# Design review: a helical minibinder against a MogA/MoaB family protein

Target, a MogA/MoaB family molybdenum cofactor biosynthesis protein from an Actinomycetota bacterium: MKRAVIITASNRAFNGVYEDRSGQILLQGLIELGYDINEVKILPDDQTMISEAIELSIKDEIDLIVTTGGTGVSPFDVTPEATAPLVEKTMPGILEALRAYSRDKVATTDLSRGVAGVTKKSLIINLPGSPGGAKDGLVIIERLASHIHDQLAGHDHSPSN

Starting binder, a 63-residue minibinder: SLEATRARRRRGLRYFERRLAELLRALGDKAGNRSSWSPAAREMYDEYREIIAAQREWLEANQ

This is the structural model for those sequences.
């Protein structure tokens, strides 16, 4: 059973002002996809705290690390900057697929600055903070994640390089 | 539990109070003149103040 961690980056969810709907959608959806997960970590929009949470999850050999929130252009949006230094192999096609999937429903999906890629055995994906972005993220994860987990395990590895 | 929730909210309140103080320090002698602030600084200030006010209200009501 693959293990997952969800990190919500939101000042307002962190202080309890807003309910973390996106985090709960991701929690339910990842459980349905067969991941071992029991909580959502809620953090403020703090680059250091977000980076440390991702790094700890990589060290704990978590297979899927999903963030939600902090991917726009406001002064609080720092999740891509918190994530990018920790990604060893960038996989831009993951979020290109997400944007293509979402674009006809949500024109602003192209404003998201999220990153996705892999480090050690961990797949890391930044998702938008909206409930729709979380739902669309689950569709992309359902389509792609098992293939990526297999490659990281060396199951079907082909060193064509 | 309510006790755990109160503890978490007090830590959050202290975090945002520190971030507001840091913002005001960075603004320096302009801190008292909102019209001189960048739009980004105004947005940050307003969000920190809103969160702080909401947390103080909740903590007062849930002693």
């Amino acid at each position: 059973m693959k293990r997952a961690v969800i990190i919500t980056a939101s000042n307002r969810a962190f202080n309890g002002v807003y309910e973390d709907r996106s985090g709960q959608i991701l929690l339910q959806g990842l459980i349905e996809l067969g991941y071992d997960i029991n909580e959502v970590k809620i953090l403020p929009d703090d680059q250091t705290m977000i980076s440390e949470a991702i790094e700890l999850s990589i060290k704990d050999e978590i297979d899927l690390i999903v963030t939600t929130g902090g991917t726009g252009v406001s002064p609080f949006d720092v999740t891509p900057e918190a994530t990018a230094p920790l990604v060893e192999k960038t996989m831009p096609g993951i979020l290109e697929a997400l944007r293509a999937y979402s674009r006809d429903k949500v024109a602003t999906t192209d404003l998201s600055r999220g990153v996705a890629g892999v480090t050690k055995k961990s797949l890391i994906i930044n998702l938008p903070g909206s409930p729709g972005g979380a739902k669309d993220g689950l569709v992309i994860i359902e389509r792609l994640a098992s293939h990526i987990h297999d490659q990281l395990a060396g199951h079907d590895h082909s060193p064509s390089n | 539990s309510l006790e755990a929730t109160r503890a978490r909210r007090r830590r959050g309140l202290r975090y945002f109070e520190r971030r507001l103080a840091e913002l005001l320090r960075a603004l320096g002698d302009k801190a008292g003149n909102r019209s001189s602030w960048s739009p980004a600084a105004r947005e940050m200030y307003d969000e920190y103040r809103e969160i702080i006010a909401a947390q103080r209200e909740w903590l007062e009501a849930n002693q």

Everything reported here, structures and outcomes alike, is a computed prediction and not a laboratory measurement.

## The site

The binder meets the target with two helices. The target's side of the interface has three parts: a stretch from N11 to V17, a loop at P44, D45 and D46 with M49 nearby, and a short loop at P75 and F76. It therefore offers a positive charge (R12), negative charges (D45 and D46), exposed backbone, and apolar surface at F14, P44, M49, P75 and F76.

In the starting model, binder helix 1 places Y15 against target P44 with a hydrogen bond to D46, F16 among N11, F14 and N15, and R19 in a salt bridge with D46. On binder helix 2, A40, E43 and M44 lie against P75, and M44 also reaches F76. E47 hydrogen-bonds to N11, forms a salt bridge with R12 and touches F76, although it also sits near the like-charged D45. Y48 covers F76, E50 forms a second salt bridge with R12, I51 contacts N11 and N15, and Q55 hydrogen-bonds to the backbone of N15.

Each design below carries two mutations made on the running best, which at first is the starting binder.

## 1. F16->Y and A40->M

This design ranks far worse than the running best, so neither mutation was kept. In the starting binder, F16 on helix 1 fills a space among target residues N11, F14 and N15, while A40 on helix 2 rests on P75. With Y16 and M40 in place, the model no longer gave a trustworthy placement of the binder. Y16 adds a polar hydroxyl to a buried ring and M40 is much bulkier than alanine; either could be the cause, and the pair does not separate them.

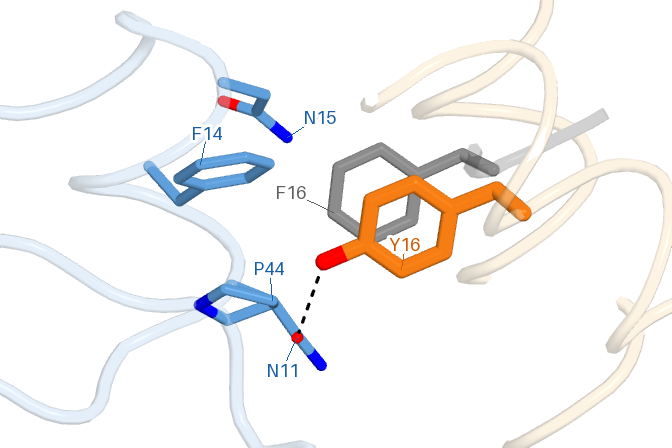
Close-up of F16->Y on the binder, with the old side chain in gray, the new one in orange and target residues N11, F14, N15 and P44 in blue. Only one of the repeated predictions is pictured each time, with dashes for its possible hydrogen bonds; the text follows the consensus of the predictions, so the two can differ.

## 2. F16->H and E50->L

The pair is predicted to weaken binding by a large margin, and the starting binder remained the running best. F16 was again the helix 1 residue seated against target N11, F14 and N15; E50, on helix 2, held a salt bridge with target R12. Histidine is smaller and more polar than phenylalanine, and leucine cannot pair with an arginine's charge. Both changes probably cost something, but no reliable pose emerged from which to apportion the loss.

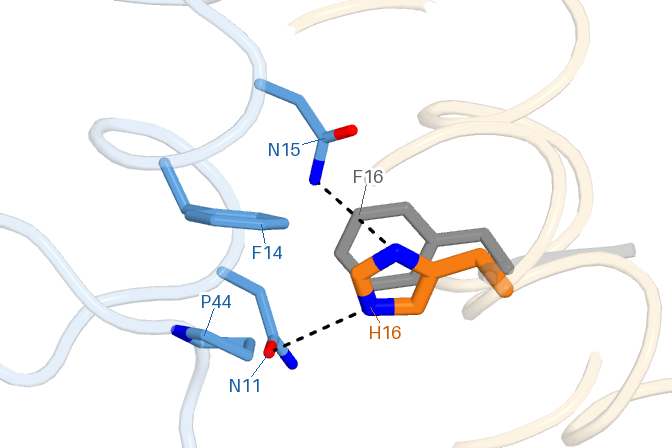
Close-up of F16->H on the binder beside target residues N11, F14, N15 and P44.

## 3. M44->E and E47->R

This design is a poorer predicted binder than the running best, and both mutations were dropped. M44 had lain on target P75 and F76, and E47 had paired with R12 and hydrogen-bonded to N11. E44 found no lasting partner, and R47 kept only its contact with F76. The binder shifted: R8, R9 and R11 picked up contacts with G16, V17 and the backbone of F14, while E50 lost its salt bridge with R12 and A40 left P75. The likeliest reason is charge, since R47 brings a positive group towards the positive R12.

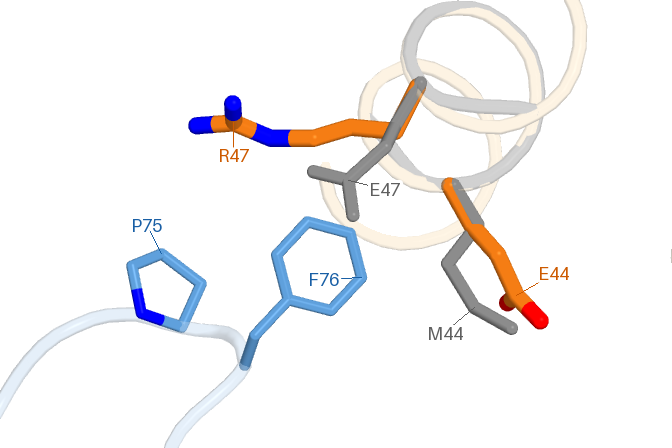
Close-up of E47->R and M44->E near target residues P75 and F76, with the old binder laid onto the new pose.

## 4. Y15->F and R19->Q

Against the running best, this design ranks worse, and the starting binder was retained. Both mutations fall on helix 1 at residues that address target D46: Y15 by a hydrogen bond, alongside its contact with P44, and R19 by a salt bridge. F15 has no hydroxyl to bond with, and Q19 has no charge. Weaker recognition of D46 is a reasonable inference, though the binder could not be placed confidently enough to show what replaced those contacts.

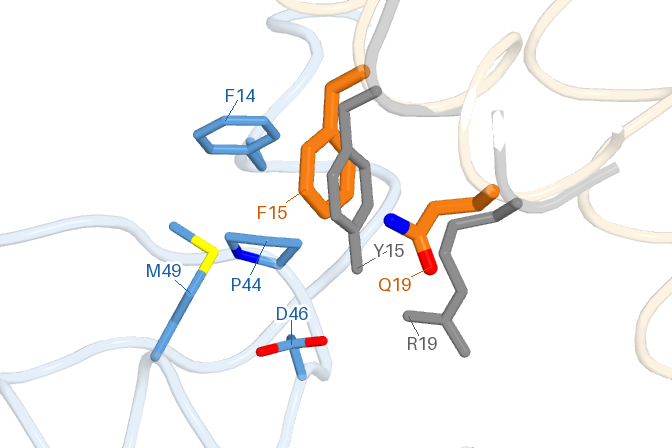
Close-up of Y15->F and R19->Q on the binder, with target residues F14, P44, D46 and M49.

## 5. R8->L and E47->Y

The outcome is a large predicted loss of binding relative to the running best, and neither mutation went forward. R8, near the start of helix 1, had only a marginal contact with target F14 and G16. E47 was far more engaged, through N11, R12 and F76. Tyrosine can offer a ring and a hydroxyl but not the negative charge that paired with R12, which probably matters here. The model settled on no dependable pose, so the share due to L8 stays unknown.

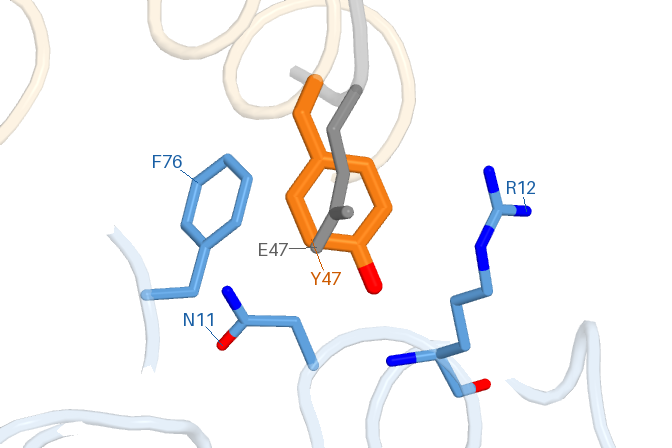
Close-up of E47->Y on the binder, with target residues N11, R12 and F76.

## 6. Y15->F and E43->A

This one also ranks worse than the running best, which stayed unchanged. Here the pose was clear. F15 still lay on target P44 and added contacts with F14 and M49, but the hydrogen bond to D46 was gone. On helix 2, E43 had rested on P75, whereas A43 only grazed P75 and F76. M44 also lost its contact with P75, and I51 lost N11. The missing hydrogen bond may account for part of the result, since the ring itself remained well packed; the shortened side chain at 43 may account for the rest.

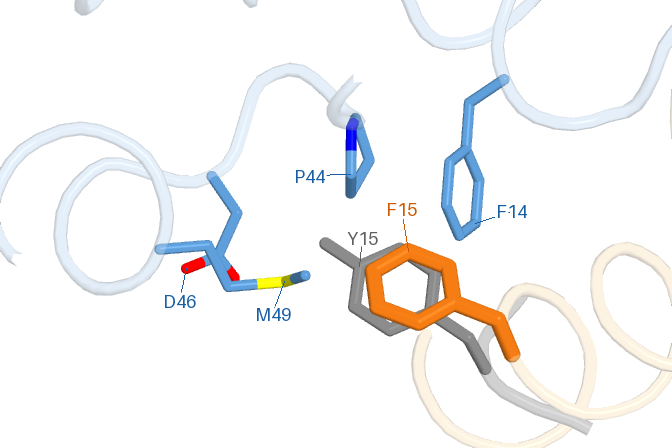
Close-up of Y15->F on the binder, with target residues F14, P44, D46 and M49.

## 7. L13->M and E43->M

This design ranks better than the starting binder, and both mutations were carried forward in a new running best. L13 on helix 1 had no lasting target contact, and M13 gained only a slight one with N15. E43 had lain against P75, and M43 does the same. Methionine probably suits that proline better because it is apolar and uncharged. The benefit belongs to the pair, however, as neither mutation was tried alone.

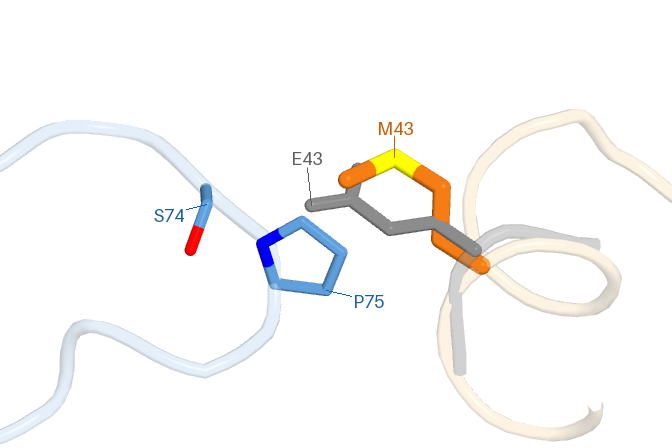
Close-up of E43->M on the binder, with target residues S74 and P75.

## 8. I51->M and Q55->A

The pair is predicted to strengthen binding over the running best, and it became the new one. On helix 2, I51 had touched target N11, R12 and N15; M51 contacts R12, N15 and V17, and its backbone hydrogen-bonds to N15. Q55 gave up hydrogen bonds to N15 and its backbone, leaving A55 with a faint contact. Elsewhere, R8 gained a hydrogen bond to the backbone of A13, R11 came to rest on F14, and E47 was no longer close to D45. The long, flexible methionine may compensate for the lost glutamine bonds, but the two effects were not separated.

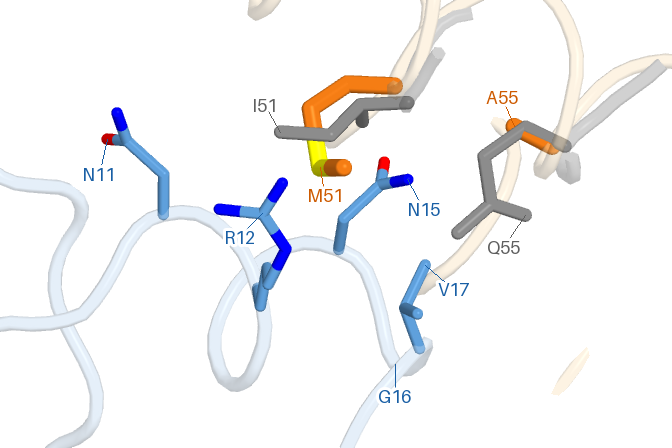
Close-up of I51->M and Q55->A on the binder, with target residues N11, R12, N15, G16 and V17.

## 9. R11->Q and M51->T

This design ranks far worse than the running best, and both mutations were discarded. R11 on helix 1 had lain on target F14, while Q11 held no steady contact. T51 kept the backbone hydrogen bond to N15 and some contact with that residue, but lost R12 and V17. R8 also lost its hydrogen bond to the backbone of A13. Threonine is shorter than methionine, so reduced side-chain coverage is a plausible cause, with Q11 a possible contributor.

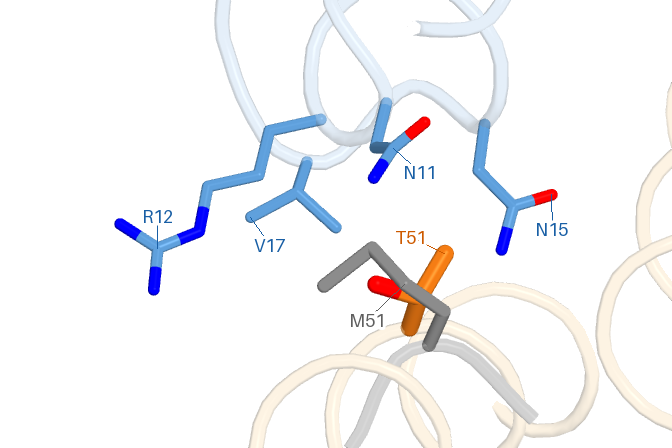
Close-up of M51->T on the binder, with target residues N11, R12, N15 and V17.

## 10. R9->F and A40->I

Compared with the running best, this is a much poorer predicted binder, and nothing was kept. In the running best, R9 on helix 1 hydrogen-bonded to the backbone of target N15 and G16 and lay on G16. F9 retained only the G16 contact, as a phenylalanine side chain cannot hydrogen-bond in that way. I40 still touched P75, as A40 had. R8 lost its bond to the backbone of A13, and M51 lost V17. The missing polar contacts at position 9 are the clearest change, but I40 may also have done harm.

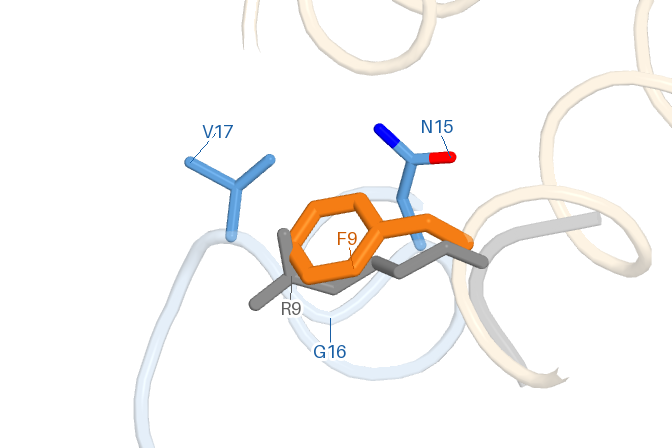
Close-up of R9->F on the binder, with target residues N15, G16 and V17.

## 11. R9->E and G12->M

This pair is predicted to weaken binding severely, so the running best was untouched. E9 reversed the charge of R9 and lost its backbone hydrogen bonds, leaving slight contact with target N15. G12 had only skimmed F14 and N15, and M12 packed fully against both. Even so, R8 lost A13, R11 and Y15 lost F14, and E47 returned to an unfavorable position near D45. The loss of R9's bonds probably outweighed the extra contact from M12, whose bulk may itself have disturbed the neighboring residues.

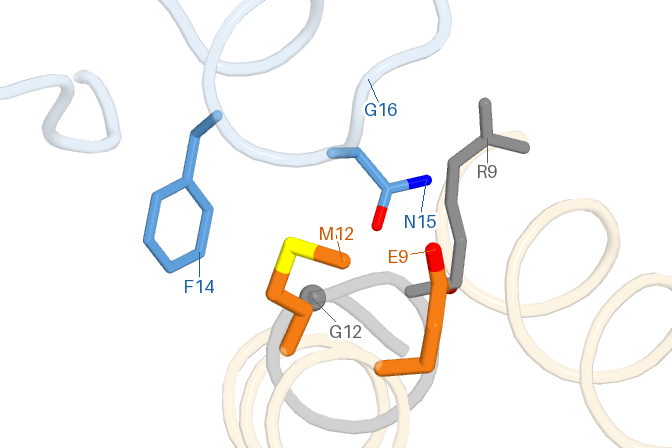
Close-up of G12->M and R9->E on the binder, with target residues F14, N15 and G16.

## 12. Y15->F and M43->A

This design ranks worse than the running best, and Y15 and M43 both stayed. F15 kept the contacts of Y15 with target F14, P44 and D46 and added M49, yet lost the hydrogen bond to D46. A43 made only a glancing contact with P75 and F76, where M43 had been firmly against P75. Y48 lost F76, and M51 exchanged V17 for N11. As the aromatic ring stayed packed, the lost hydrogen bond and the smaller side chain at 43 are the plausible costs.

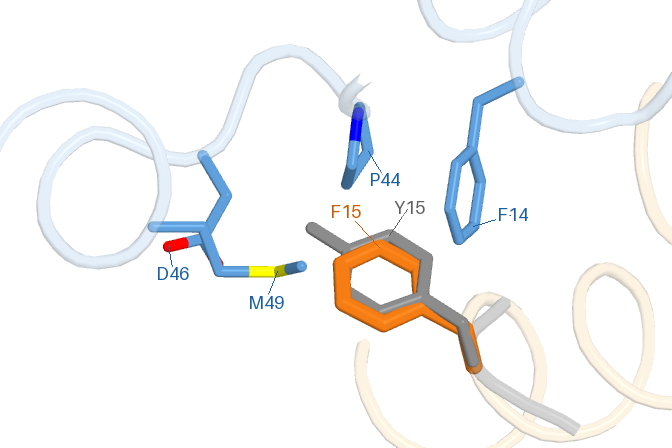
Close-up of Y15->F on the binder, with target residues F14, P44, D46 and M49.

## 13. M44->Y and Y48->F

The running best held its place, as this design ranks far worse. Both helix 2 residues had lain against target F76. Y44 is a bulkier, more rigid side chain than methionine, and F48 differs from tyrosine only by its missing hydroxyl. The larger change in shape at 44 may be the more disruptive, but with no dependable pose for the complex, that remains a guess.

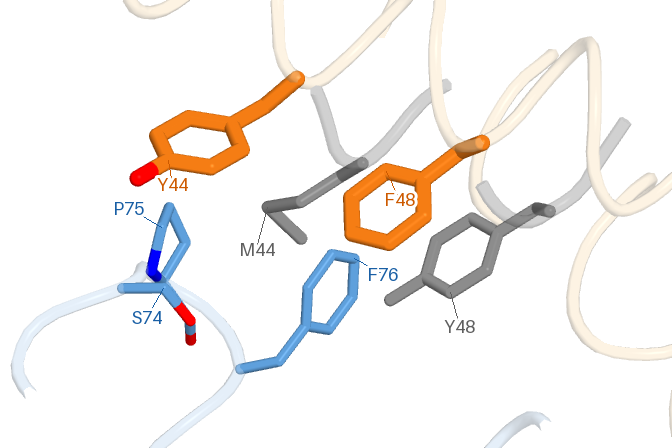
Close-up of M44->Y and Y48->F near target residues S74, P75 and F76, with the variant laid onto the earlier design's pose.

## 14. R8->Q and G12->A

This is a better predicted binder than the running best, and both mutations were adopted. On helix 1, R8 had hydrogen-bonded to the backbone of target A13; Q8 bonds instead to the backbone of F14. A12 replaced the faint touch of G12 with real contact against F14 and N15, and Y15 gained M49. A small apolar side chain at 12 probably fills space without crowding, and alanine also favors helix more than glycine does. How much Q8 contributed cannot be told.

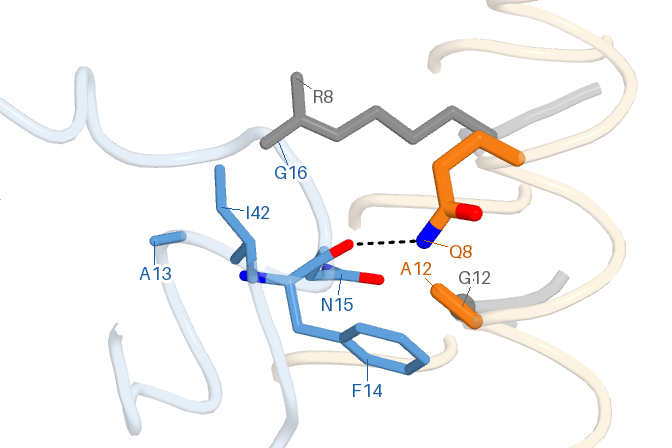
Close-up of R8->Q and G12->A on the binder, with target residues A13, F14, N15, G16 and I42.

## 15. Q8->H and M51->G

Relative to the running best, this design ranks far worse, and it was set aside. H8 kept the hydrogen bond to the backbone of target F14 and added contact with F14 itself. G51, with no side chain to speak of, lost R12 and the backbone hydrogen bond to N15, leaving a trace of contact there. R9 lost its hold on N15 and G16, A12 lost N15, and E47 gained N11 but moved near D45 again. The emptied position 51 is the likelier cause, given how much H8 preserved.

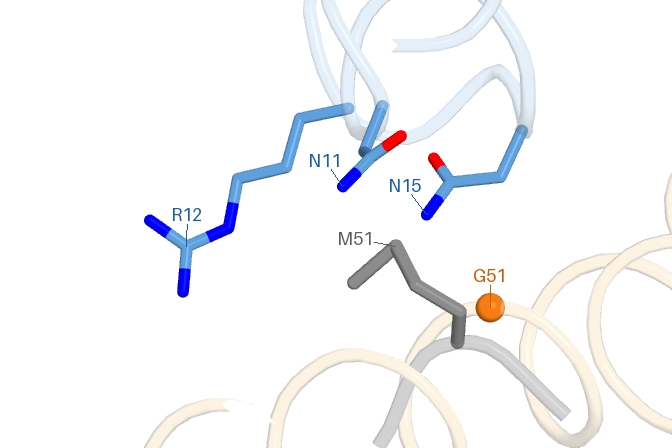
Close-up of M51->G on the binder, with target residues N11, R12 and N15.

## 16. R9->I and M44->G

This design is predicted to bind less well than the running best, so R9 and M44 remained. I9 lay on target G16 and V17 but could not replace R9's hydrogen bond to the backbone of N15. G44 barely met F76, where M44 had been in solid contact. Q8 lost the backbone of F14, Y15 lost its packing on D46, and E47 lost its salt bridge with R12. New contacts from A54 to Y18 and from W58 to V17 did not offset this. Missing polar contact at 9 and missing bulk at 44 both fit the result.

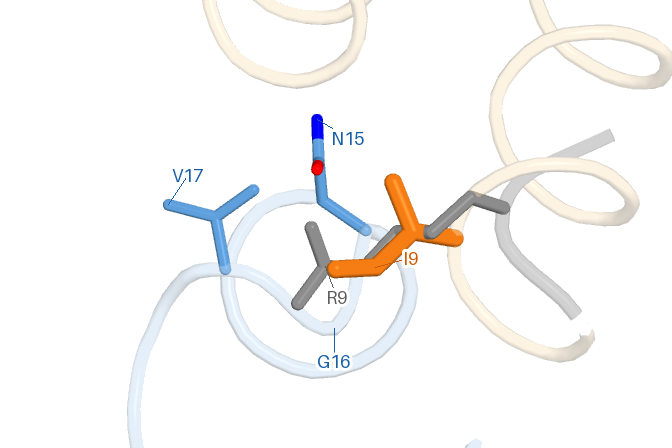
Close-up of R9->I on the binder, with target residues N15, G16 and V17.

## 17. R9->Y and E50->W

The pair ranks far worse than the running best and was rejected. Y9 lost the hydrogen bond to the backbone of target N15 and made only light contact with N15 and G16. W50 packed on R12 and V17 but gave up E50's salt bridge with R12. M51 gained N11, whereas E47 lost its hydrogen bond to the same residue. Tryptophan's broad contact apparently did not make up for the missing negative charge, though Y9 may share the blame.

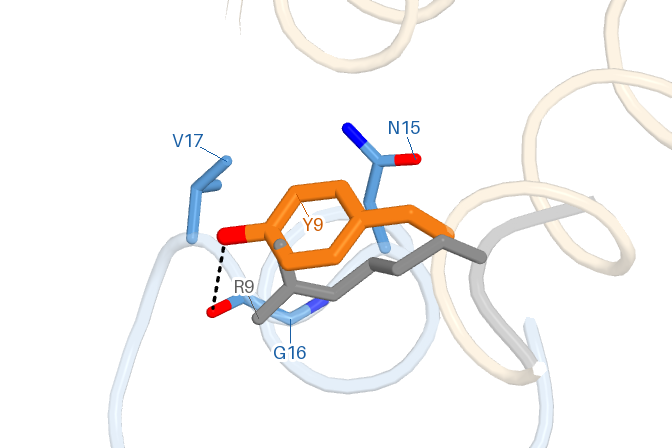
Close-up of R9->Y on the binder, with target residues N15, G16 and V17.

## 18. Y15->W and F16->K

This design is a far poorer predicted binder than the running best, which was left as it stood. Y15 had joined packing on target F14, P44, D46 and M49 to a hydrogen bond with D46, and F16 had filled the space among N11, F14 and N15. W15 is larger than tyrosine, and K16 puts a charge where an apolar ring had been. The latter is a plausible source of much of the damage, but no credible pose was available to test the idea.

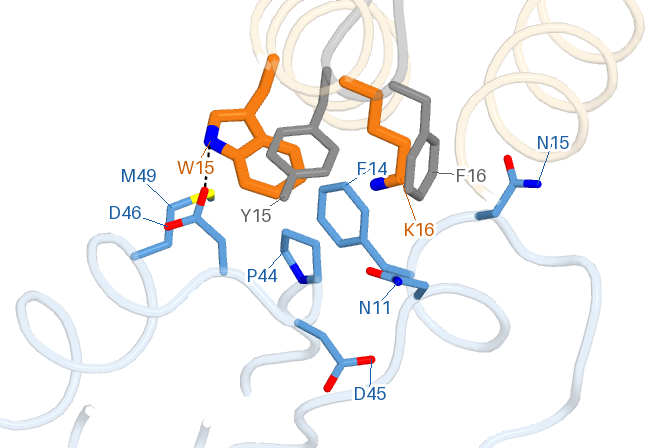
Close-up of Y15->W and F16->K on the binder, with target residues N11, F14, N15, P44, D45, D46 and M49.

## 19. R9->W and Y15->S

This design ranks worse than the running best, and neither mutation was accepted. W9 packed on target F14 and N15 but lost R9's hydrogen bond to the backbone of N15. S15 kept the hydrogen bond to D46 while losing all the packing of the tyrosine ring. The binder shifted, R11 gained M49 and a salt bridge with target E52, and Q8, A12 and F16 each lost a contact. Serine is simply too small to cover the apolar surface Y15 had covered, which probably explains part of the decline.

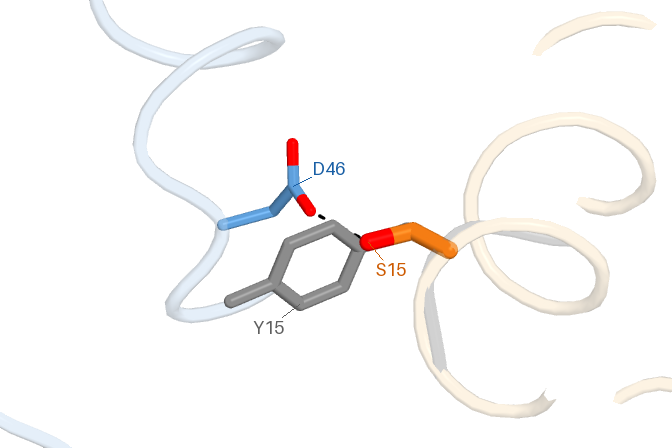
Close-up of Y15->S beside target residue D46, with the old binder laid onto the new pose.

## The best design

The best design is the one reached with R8->Q and G12->A, which also carries L13->M, E43->M, I51->M and Q55->A. It ranks far better than the starting binder, and its interface is modelled with confidence.

Best binder sequence: SLEATRAQRRRAMRYFERRLAELLRALGDKAGNRSSWSPAARMMYDEYREMIAAAREWLEANQ

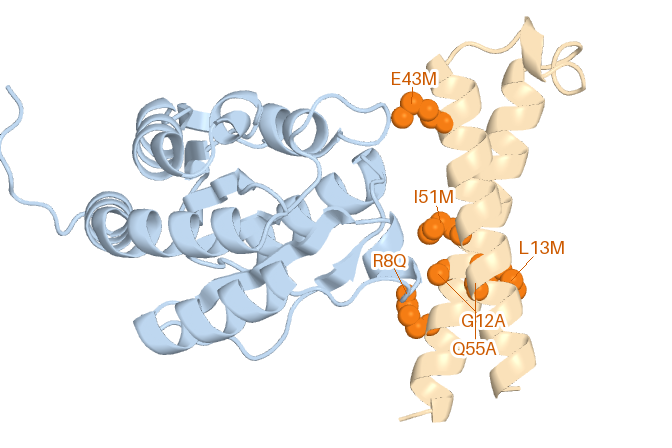
The whole complex, with the target in pale blue, the binder in pale orange and the side chains that differ from the starting binder as orange spheres.

## What this target wants from a binder

The predictions favor a helix 1 that combines aromatic packing with precise polar contacts. At 15, tyrosine does two jobs: phenylalanine kept the packing without the hydrogen bond to target D46, serine kept the bond without the packing, and every replacement ranked worse. At 16, phenylalanine is favored among N11, F14 and N15; tyrosine, histidine and lysine all fared far worse, each alongside another mutation. Arginine at 9 is favored for its hydrogen bond to the backbone of N15, which none of its five replacements retained. Arginine at 19 suits the acidic D46, though its one replacement came paired with a change at 15. At 12, small alanine was in a better design and bulky methionine in a far worse one, again with partners.

On helix 2, the predictions favor acids at 47 and 50 to meet target R12. Losing either charge never accompanied a gain. Apolar methionines at 43 and 44 suit P75 and F76, and alanine at 40 is best left small. At 51, a long apolar side chain is favored over threonine or glycine.

What to avoid, then, is positive charge facing R12, polar or charged groups in the space held by F16, and extra packing bought by giving up hydrogen bonds or salt bridges. Because mutations were always paired, the evidence is firmest at 9 and 15, where several different partners led to the same result, and more tentative at 8, 13, 48 and 55.